# Antibody recognition of the prosolanapyrone synthase carrier domain

The target was the carrier domain of prosolanapyrone synthase from Alternaria solani.

Target sequence: RTVALVTDAIVKTVAQMLFVDASGVDASRTVADYGVDSLIAAELRNWFNVAFGADVSMLEMLDTATSMKILANKIVDGA

Starting antibody Fv: VH: EVQLQQSGAELVKPGASVKLSCTASGFTSLGHPIHWVKQRPEQGLEWIGRILPYKGIIKYDPKFQGKATITADTSSNAAYLQLSSLTSEDTAVYFCARLTAGRAYWGQGTLVTVSS VL: DIVLTQSPASLAVSLGQRATISCRASESLTDDYFTNLHWYQQKPGQPPKLLIYRASRLASGIPTRFSGSGSRTDFTLTINPVEADDVATYYCQQGDSSSMAFGGGTKLEIK

The predicted pose of the binder on its target:
């Protein structure tokens, strides 16, 4: 499992939740930049746990400095 | 909370154009797409298209290419739907919506009536 | 383009009974991550309201008598028991990377 693969999976999942294609989601941005609220963030957190065995806090999910690339690095490092 | 306020009803003549507005309140992020949906009287829902205002990325249903133009103004937190070359088939309620796989926020709808 | 076909077009059900509404997609809506089929309720003069998302998950504030099931191309919305407040038109909806589509709708009435 690589950072690139995890990043792509995060981007695709966020795009599906927003009903846009993956090209509309920039991995250097945060999930908060795309208007992800607490419900969608909770869904993403559950998905991180199921798909990667990762436990990402709600604060990290909604943090304005934590890009999707940074989340992917945390998931890879925590595995 | 999140609210989508749409502009008022329009009565327009065939061949004209109309521009409808949808203003979001209750949050300031425009990274979330805004969708436009048409519903003719006693008919189903038709997706027109969407805009991702932050990047200006727009997608239309092919049936509405050339008929509909979707724009956004991030400074006023608004999205717009322009309909051109109006005919009686364009008489409908037009909704804006912020749709996700888990939450849906709809405007109240704008009635456009095309009458000679 | 993905076409959603709902059946029946209209349905009359006695209070307290079960209503079953079908939605069939022209292509699979299930991928490795999610099933991209959602259900909405619309009453006259109102915008649609989300009932079920991702085939089977109940939206916030929706009673448990609404449920969804299915995968890939065949999906079902179930209302059990039907109450008077359920008189409405029901739509399935898909959203993917290329487009969004709604089913033709199913009108529910009390007989």
């Amino acid at each position: 499992r690589t950072v690139a693969l995890v990043t792509d999976a995060i981007v695709k999942t966020v795009a599906q939740m927003l009903f846009v294609d993956a090209s509309g989601v920039d991995a250097s941005r945060t999930v908060a930049d795309y208007g992800v609220d607490s419900l969608i963030a909770a869904e993403l957190r559950n998905w991180f746990n199921v798909a990667f065995g990762a436990d990402v806090s709600m604060l990290e999910m909604l943090d304005t400095a934590t890009s999707m690339k940074i989340l992917a690095n945390k998931i890879v490092d925590g595995a | 909370e999140v609210q989508l306020q749409q502009s008022g009803a329009e009565l327009v003549k065939p061949g004209a154009s109309v521009k409808l507005s949808c203003t979001a309140s209750g949050f300031t992020s425009l990274g979330h797409p805004i969708h436009w949906v048409k519903q003719r009287p006693e008919q189903g829902l038709e997706w027109i298209g969407r805009i991702l205002p932050y990047k200006g990325i727009i997608k239309y249903d092919p049936k509405f290419q050339g008929k509909a133009t979707i724009t956004a103004d991030t400074s006023s937190n608004a999205a717009y739907l322009q309909l051109s070359s109006l005919t009686s088939e364009d008489t409908a309620v037009y909704f804006c919506a912020r749709l996700t796989a888990g939450r849906a926020y709809w405007g109240q709808g704008t009635l456009v009536t095309v009458s000679s | 383009d993905i076409v959603l076909t709902q059946s029946p077009a209209s349905l009359a059900v006695s209070l307290g009974q079960r209503a079953t509404i079908s939605c069939r997609a022209s292509e699979s809506l299930t991928d490795d991550y999610f099933t991209n089929l959602h259900w909405y309720q619309q009453k006259p003069g109102q915008p649609p309201k989300l009932l079920i998302y991702r085939a089977s998950r109940l939206a916030s504030g929706i009673p448990t008598r609404f449920s969804g099931s299915g995968s890939r191309t065949d999906f079902t919305l179930t209302i059990n028991p039907v109450e008077a407040d359920d008189v409405a038109t029901y739509y399935c909806q898909q959203g993917d990377s290329s487009s969004m589509a709604f089913g033709g709708g199913t009108k529910l009435e009390i007989k």

Every structure and every effect on binding described here was predicted by computation, not measured.

## The residues around target F19 and G24

The first mutant carried L:G95A in CDR-L3 (H: and L: mark the antibody's heavy and light chains, each numbered sequentially; target residues have no prefix). The glycine only grazed F19. Predicted affinity increased greatly, and the mutant became the current lead. The alanine rested against the F19 ring, suggesting that its methyl group filled a small hydrophobic gap.

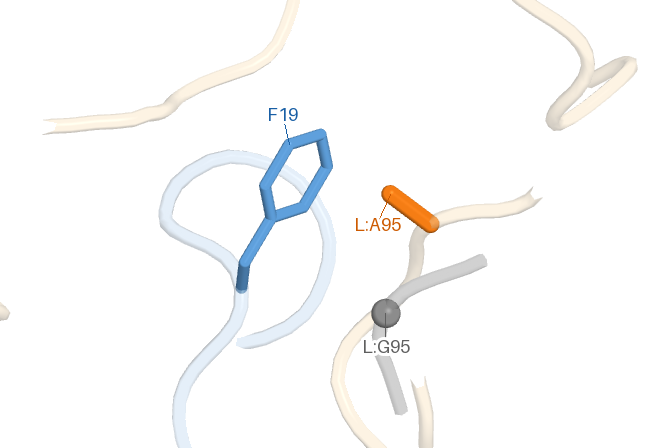
L:G95A beside target F19, with the old side chain gray, the new one orange and the target blue. Here and below, any dashes link polar atoms that lie close in one sampled model; the description keeps to bonds found in a majority of the models.

H:L52K changed a CDR-H2 leucine that lay against G24. It was predicted to diminish binding sharply. The mutant could not be placed reliably on the target, so no contacts explained the loss, although burying a charge in place of leucine may have been costly.

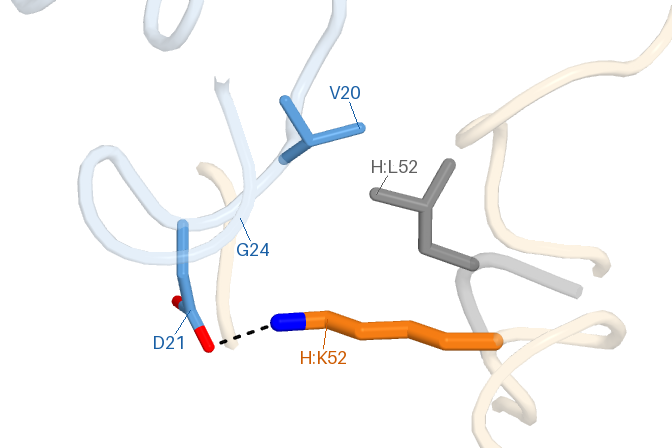
H:L52K with target V20, D21 and G24.

In CDR-H1, H:L30P replaced a leucine whose backbone formed a hydrogen bond with the backbone of D33. The mutant came out about level in the prediction and was set aside. Proline made no lasting contact, but H:S29 gained a hydrogen bond to the D33 backbone, which may have compensated.

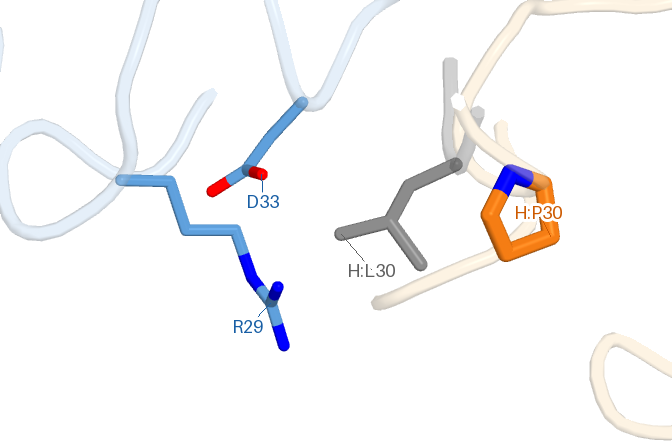
H:L30P with target R29 and D33.

## The surfaces near target M17 and Y34

L:F34I altered a CDR-L1 phenylalanine that touched T13 and M17. Predicted affinity decreased. Isoleucine kept both contacts and also reached W47, but the neighboring L:Y33 lost its hold on W47 and A51. Branching close to the backbone may have disturbed the loop.

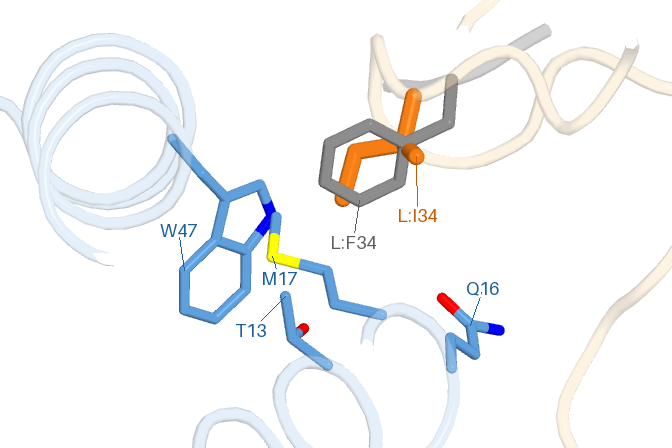
L:F34I with target T13, Q16, M17 and W47.

H:L52W put tryptophan in place of the leucine next to G24. This mutant came out ahead in the prediction and became the current lead. The indole spanned V20, G24, V25 and Y34, while H:K59 gained a salt bridge to D21. Having no side chain, target G24 probably left room for a broad ring to reach the hydrophobic residues around it.

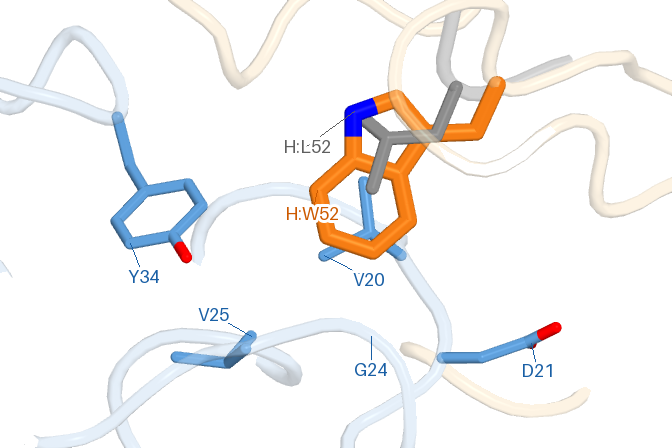
H:L52W with target V20, D21, G24, V25 and Y34.

The next mutant combined the reversion H:W52L with H:A101Q and L:M100H. The tryptophan covered the G24 patch, the alanine touched M17 and F19 and shared a backbone hydrogen bond with M17, and the methionine brushed F19. Predicted affinity decreased steeply. Glutamine preserved the alanine's contacts and histidine met F19, but leucine reached only V20 and G24. Losing the indole probably contributed, although the three effects could not be separated.

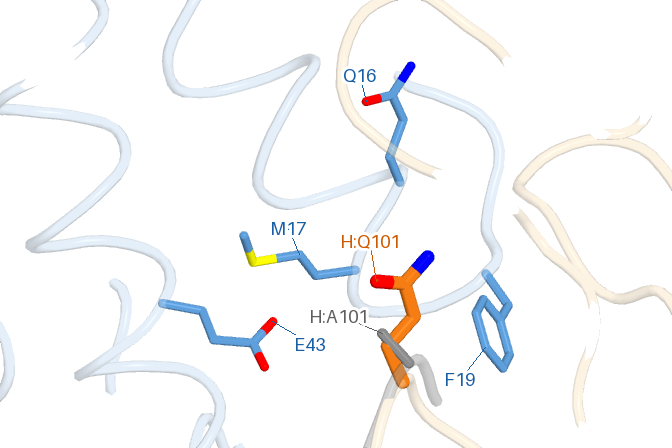
H:A101Q with target Q16, M17, F19 and E43.

H:G31W added a large side chain where glycine had made a main-chain hydrogen bond with Y34. Predicted binding was essentially unchanged, and the glycine stayed. Tryptophan leaned on D33, while the hydrogen bond disappeared and H:L30 lost contact with R29, D33 and Y34. The new packing seemed only to offset what it displaced.

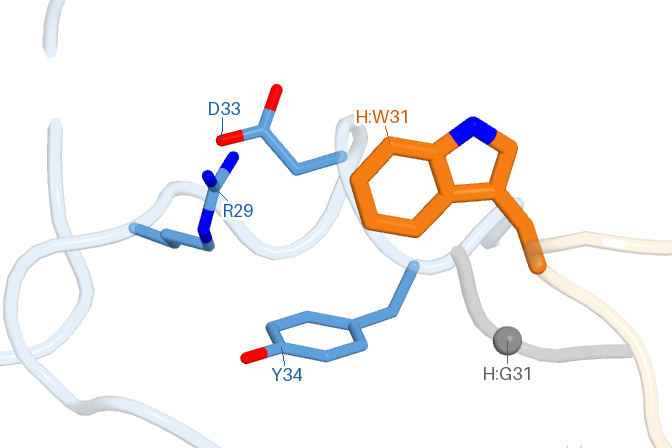
H:G31W with target R29, D33 and Y34.

## The flanks at target W47 and D21

L:Y33E replaced a tyrosine that lay across W47, V50 and A51. The mutant fell behind the current lead in the prediction. Glutamate found no stable partner, and a new salt bridge between L:D32 and K12 did not make up the difference. A carboxylate, which favors water, was probably a poor substitute for a ring on this nonpolar patch.

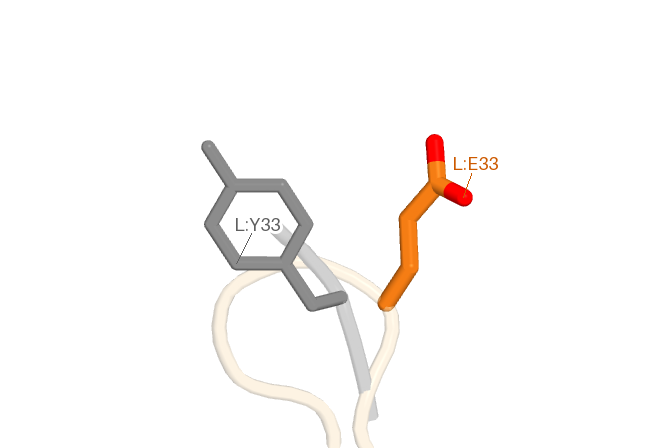
L:Y33E, with the earlier binder superimposed on the new pose.

H:R50W changed an arginine that donated a hydrogen bond to the F19 backbone, touched V20 and formed a salt bridge with D21. It was predicted to diminish binding. Tryptophan only skimmed F19 and V20, and both polar interactions were gone. Unlike nearby H:52, this position appeared to depend on charge and hydrogen bonding more than on bulk.

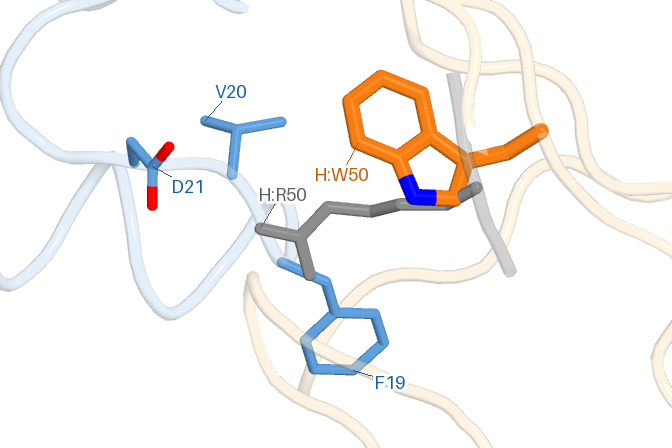
H:R50W with target F19, V20 and D21.

L:F34L returned to the phenylalanine, which in the current lead contacted T13, M17 and W47. Predicted affinity hardly moved, and the mutation was not kept. Leucine made only glancing contact with T13, Q16 and M17, while L:Y53 gained packing against L39 and L:R54 against E43. The ring thus seemed dispensable, and leucine may have fared better than isoleucine because it left the L:Y33 contacts intact.

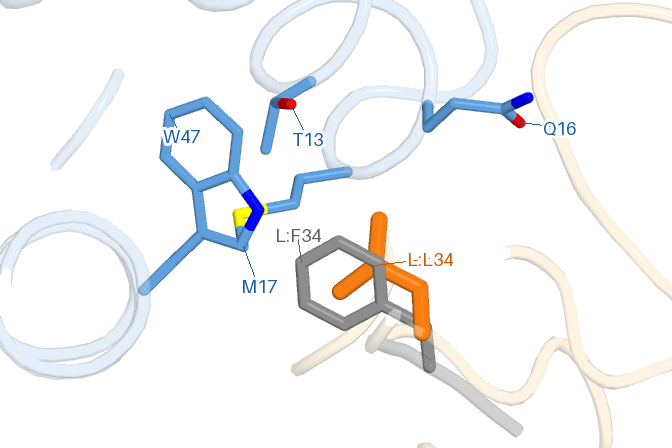
L:F34L with target T13, Q16, M17 and W47.

H:L30I, L:F34W and L:D96I were made together. The leucine touched R29, D33 and Y34 and bonded to the D33 backbone, the phenylalanine met T13, M17 and W47, and the aspartate lay at the fringe of Q16 and F19. The combination came out behind in the prediction. Tryptophan added contact with Q16, but H:I30 lost Y34 and the backbone bond, L:I96 had no consistent partner, and the salt bridge from H:R50 to D21 broke. No single mutation could be blamed.

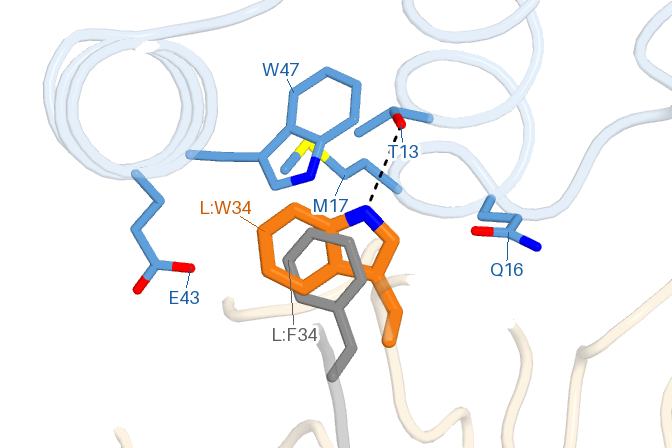
L:F34W with target T13, Q16, M17, E43 and W47.

## CDR-H3 and the stretch from target D37 to E43

H:R103L removed an arginine that lay along D37 and L39 and paired with the charge of D37. Predicted affinity decreased. Leucine scarcely reached D37 and nothing else shifted, so the loss most likely came from the missing salt bridge and the packing of the longer side chain.

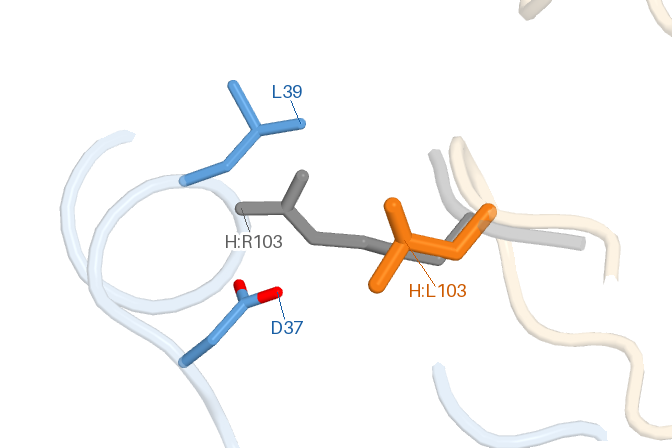
H:R103L with target D37 and L39.

H:A101L enlarged the alanine that touched M17 and F19 and bonded to the M17 backbone. The mutation was predicted to boost binding and joined the current lead. Leucine gave up F19, kept both interactions with M17 and extended to I40 and E43, while L:Y53 gained contact with L39. A longer nonpolar side chain probably helped by bridging these two helical stretches of the target.

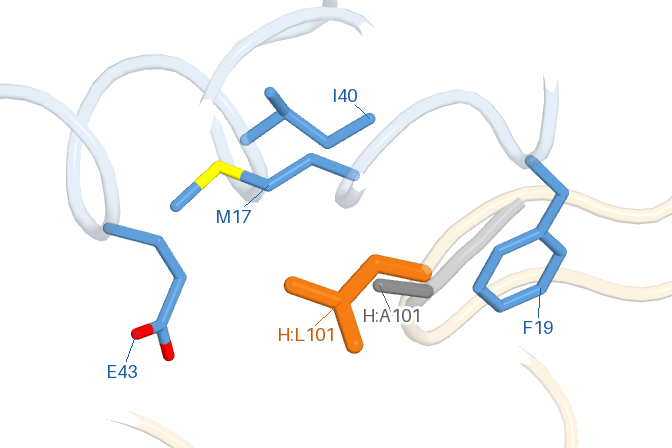
H:A101L with target M17, F19, I40 and E43.

Another mutant combined H:Y54I, H:L101V and L:A95Y. The tyrosine had bonded to R29 and touched Y34, the leucine had spanned M17, I40 and E43, and the alanine had sat against F19. Together the mutations lowered predicted affinity. Isoleucine made no persistent contact and valine kept only M17, whereas L:Y95 still met F19 and added a hydrogen bond to the V20 backbone. Shorter heavy-chain side chains or crowding near F19 could have been responsible, but neither was tested alone.

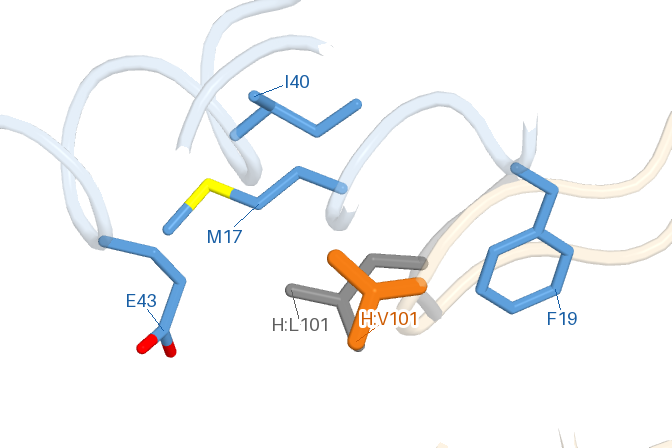
H:L101V with target M17, F19, I40 and E43.

## CDR-L2 and CDR-H1

L:R54L replaced one of the arginines that formed salt bridges with E43. The prediction showed no appreciable change in binding, and the current lead stood. Leucine was left at the edge of E43, while L:R57 packed more closely against that glutamate and may have covered the loss.

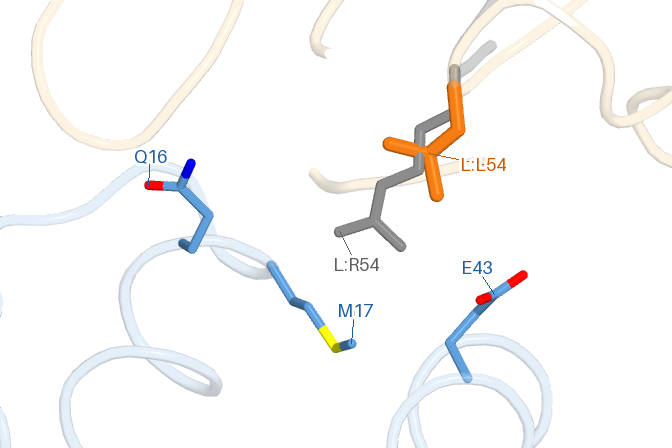
L:R54L with target Q16, M17 and E43.

H:G31L, H:P33A and L:R57K came as a set. The glycine shared a backbone hydrogen bond with Y34, the proline touched V20, and the arginine paired with E43. Predicted affinity increased, and all three were kept. Leucine settled against Y34, alanine only brushed F19 and V20, and lysine retained the salt bridge while adding packing against E43. H:H32 also gained a hydrogen bond to the G35 backbone. A better-seated CDR-H1 was a plausible cause, but the credit belonged to the set as a whole.

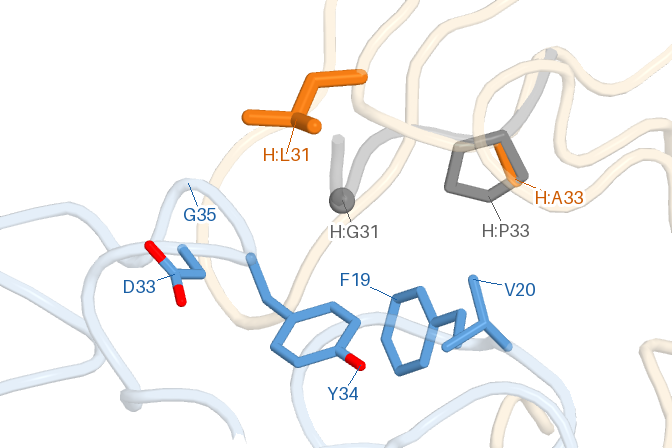
H:G31L and H:P33A with target F19, V20, D33, Y34 and G35, the earlier binder superimposed on the new pose.

## The interface as a whole

That last mutant was the best design and came out far ahead of the starting antibody in the prediction, with a confidently modelled interface. It carried H:G31L, H:P33A, H:L52W, H:A101L, L:R57K and L:G95A.

Final design: VH: EVQLQQSGAELVKPGASVKLSCTASGFTSLLHAIHWVKQRPEQGLEWIGRIWPYKGIIKYDPKFQGKATITADTSSNAAYLQLSSLTSEDTAVYFCARLTLGRAYWGQGTLVTVSS VL: DIVLTQSPASLAVSLGQRATISCRASESLTDDYFTNLHWYQQKPGQPPKLLIYRASKLASGIPTRFSGSGSRTDFTLTINPVEADDVATYYCQQADSSSMAFGGGTKLEIK

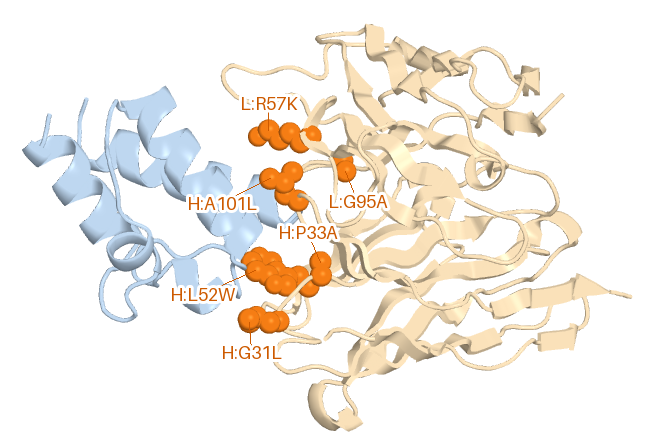
The final complex, with the target pale blue, the binder pale orange and the side chains that differ from the start as orange spheres.

The predictions favored nonpolar side chains sized to each patch of the target: alanine at L:95 against F19, tryptophan at H:52 over V20, G24 and Y34, and leucine at H:101 between M17 and I40. They also favored keeping tyrosine at L:33 on W47, V50 and A51. Leucine at H:31, alanine at H:33 and lysine at L:57 were supported only as a group.

Around these patches, the predictions favored positive partners for the target's acidic residues, above all arginine at H:50 for D21 and at H:103 for D37. The arginine at L:54 was replaceable while L:57 still paired with E43. The changes to avoid, by the same predictions, were trading either of those heavy-chain arginines for a hydrophobic residue, bringing charge onto the nonpolar patches (lysine at H:52, glutamate at L:33), and placing isoleucine at L:34, where phenylalanine and leucine served about equally well.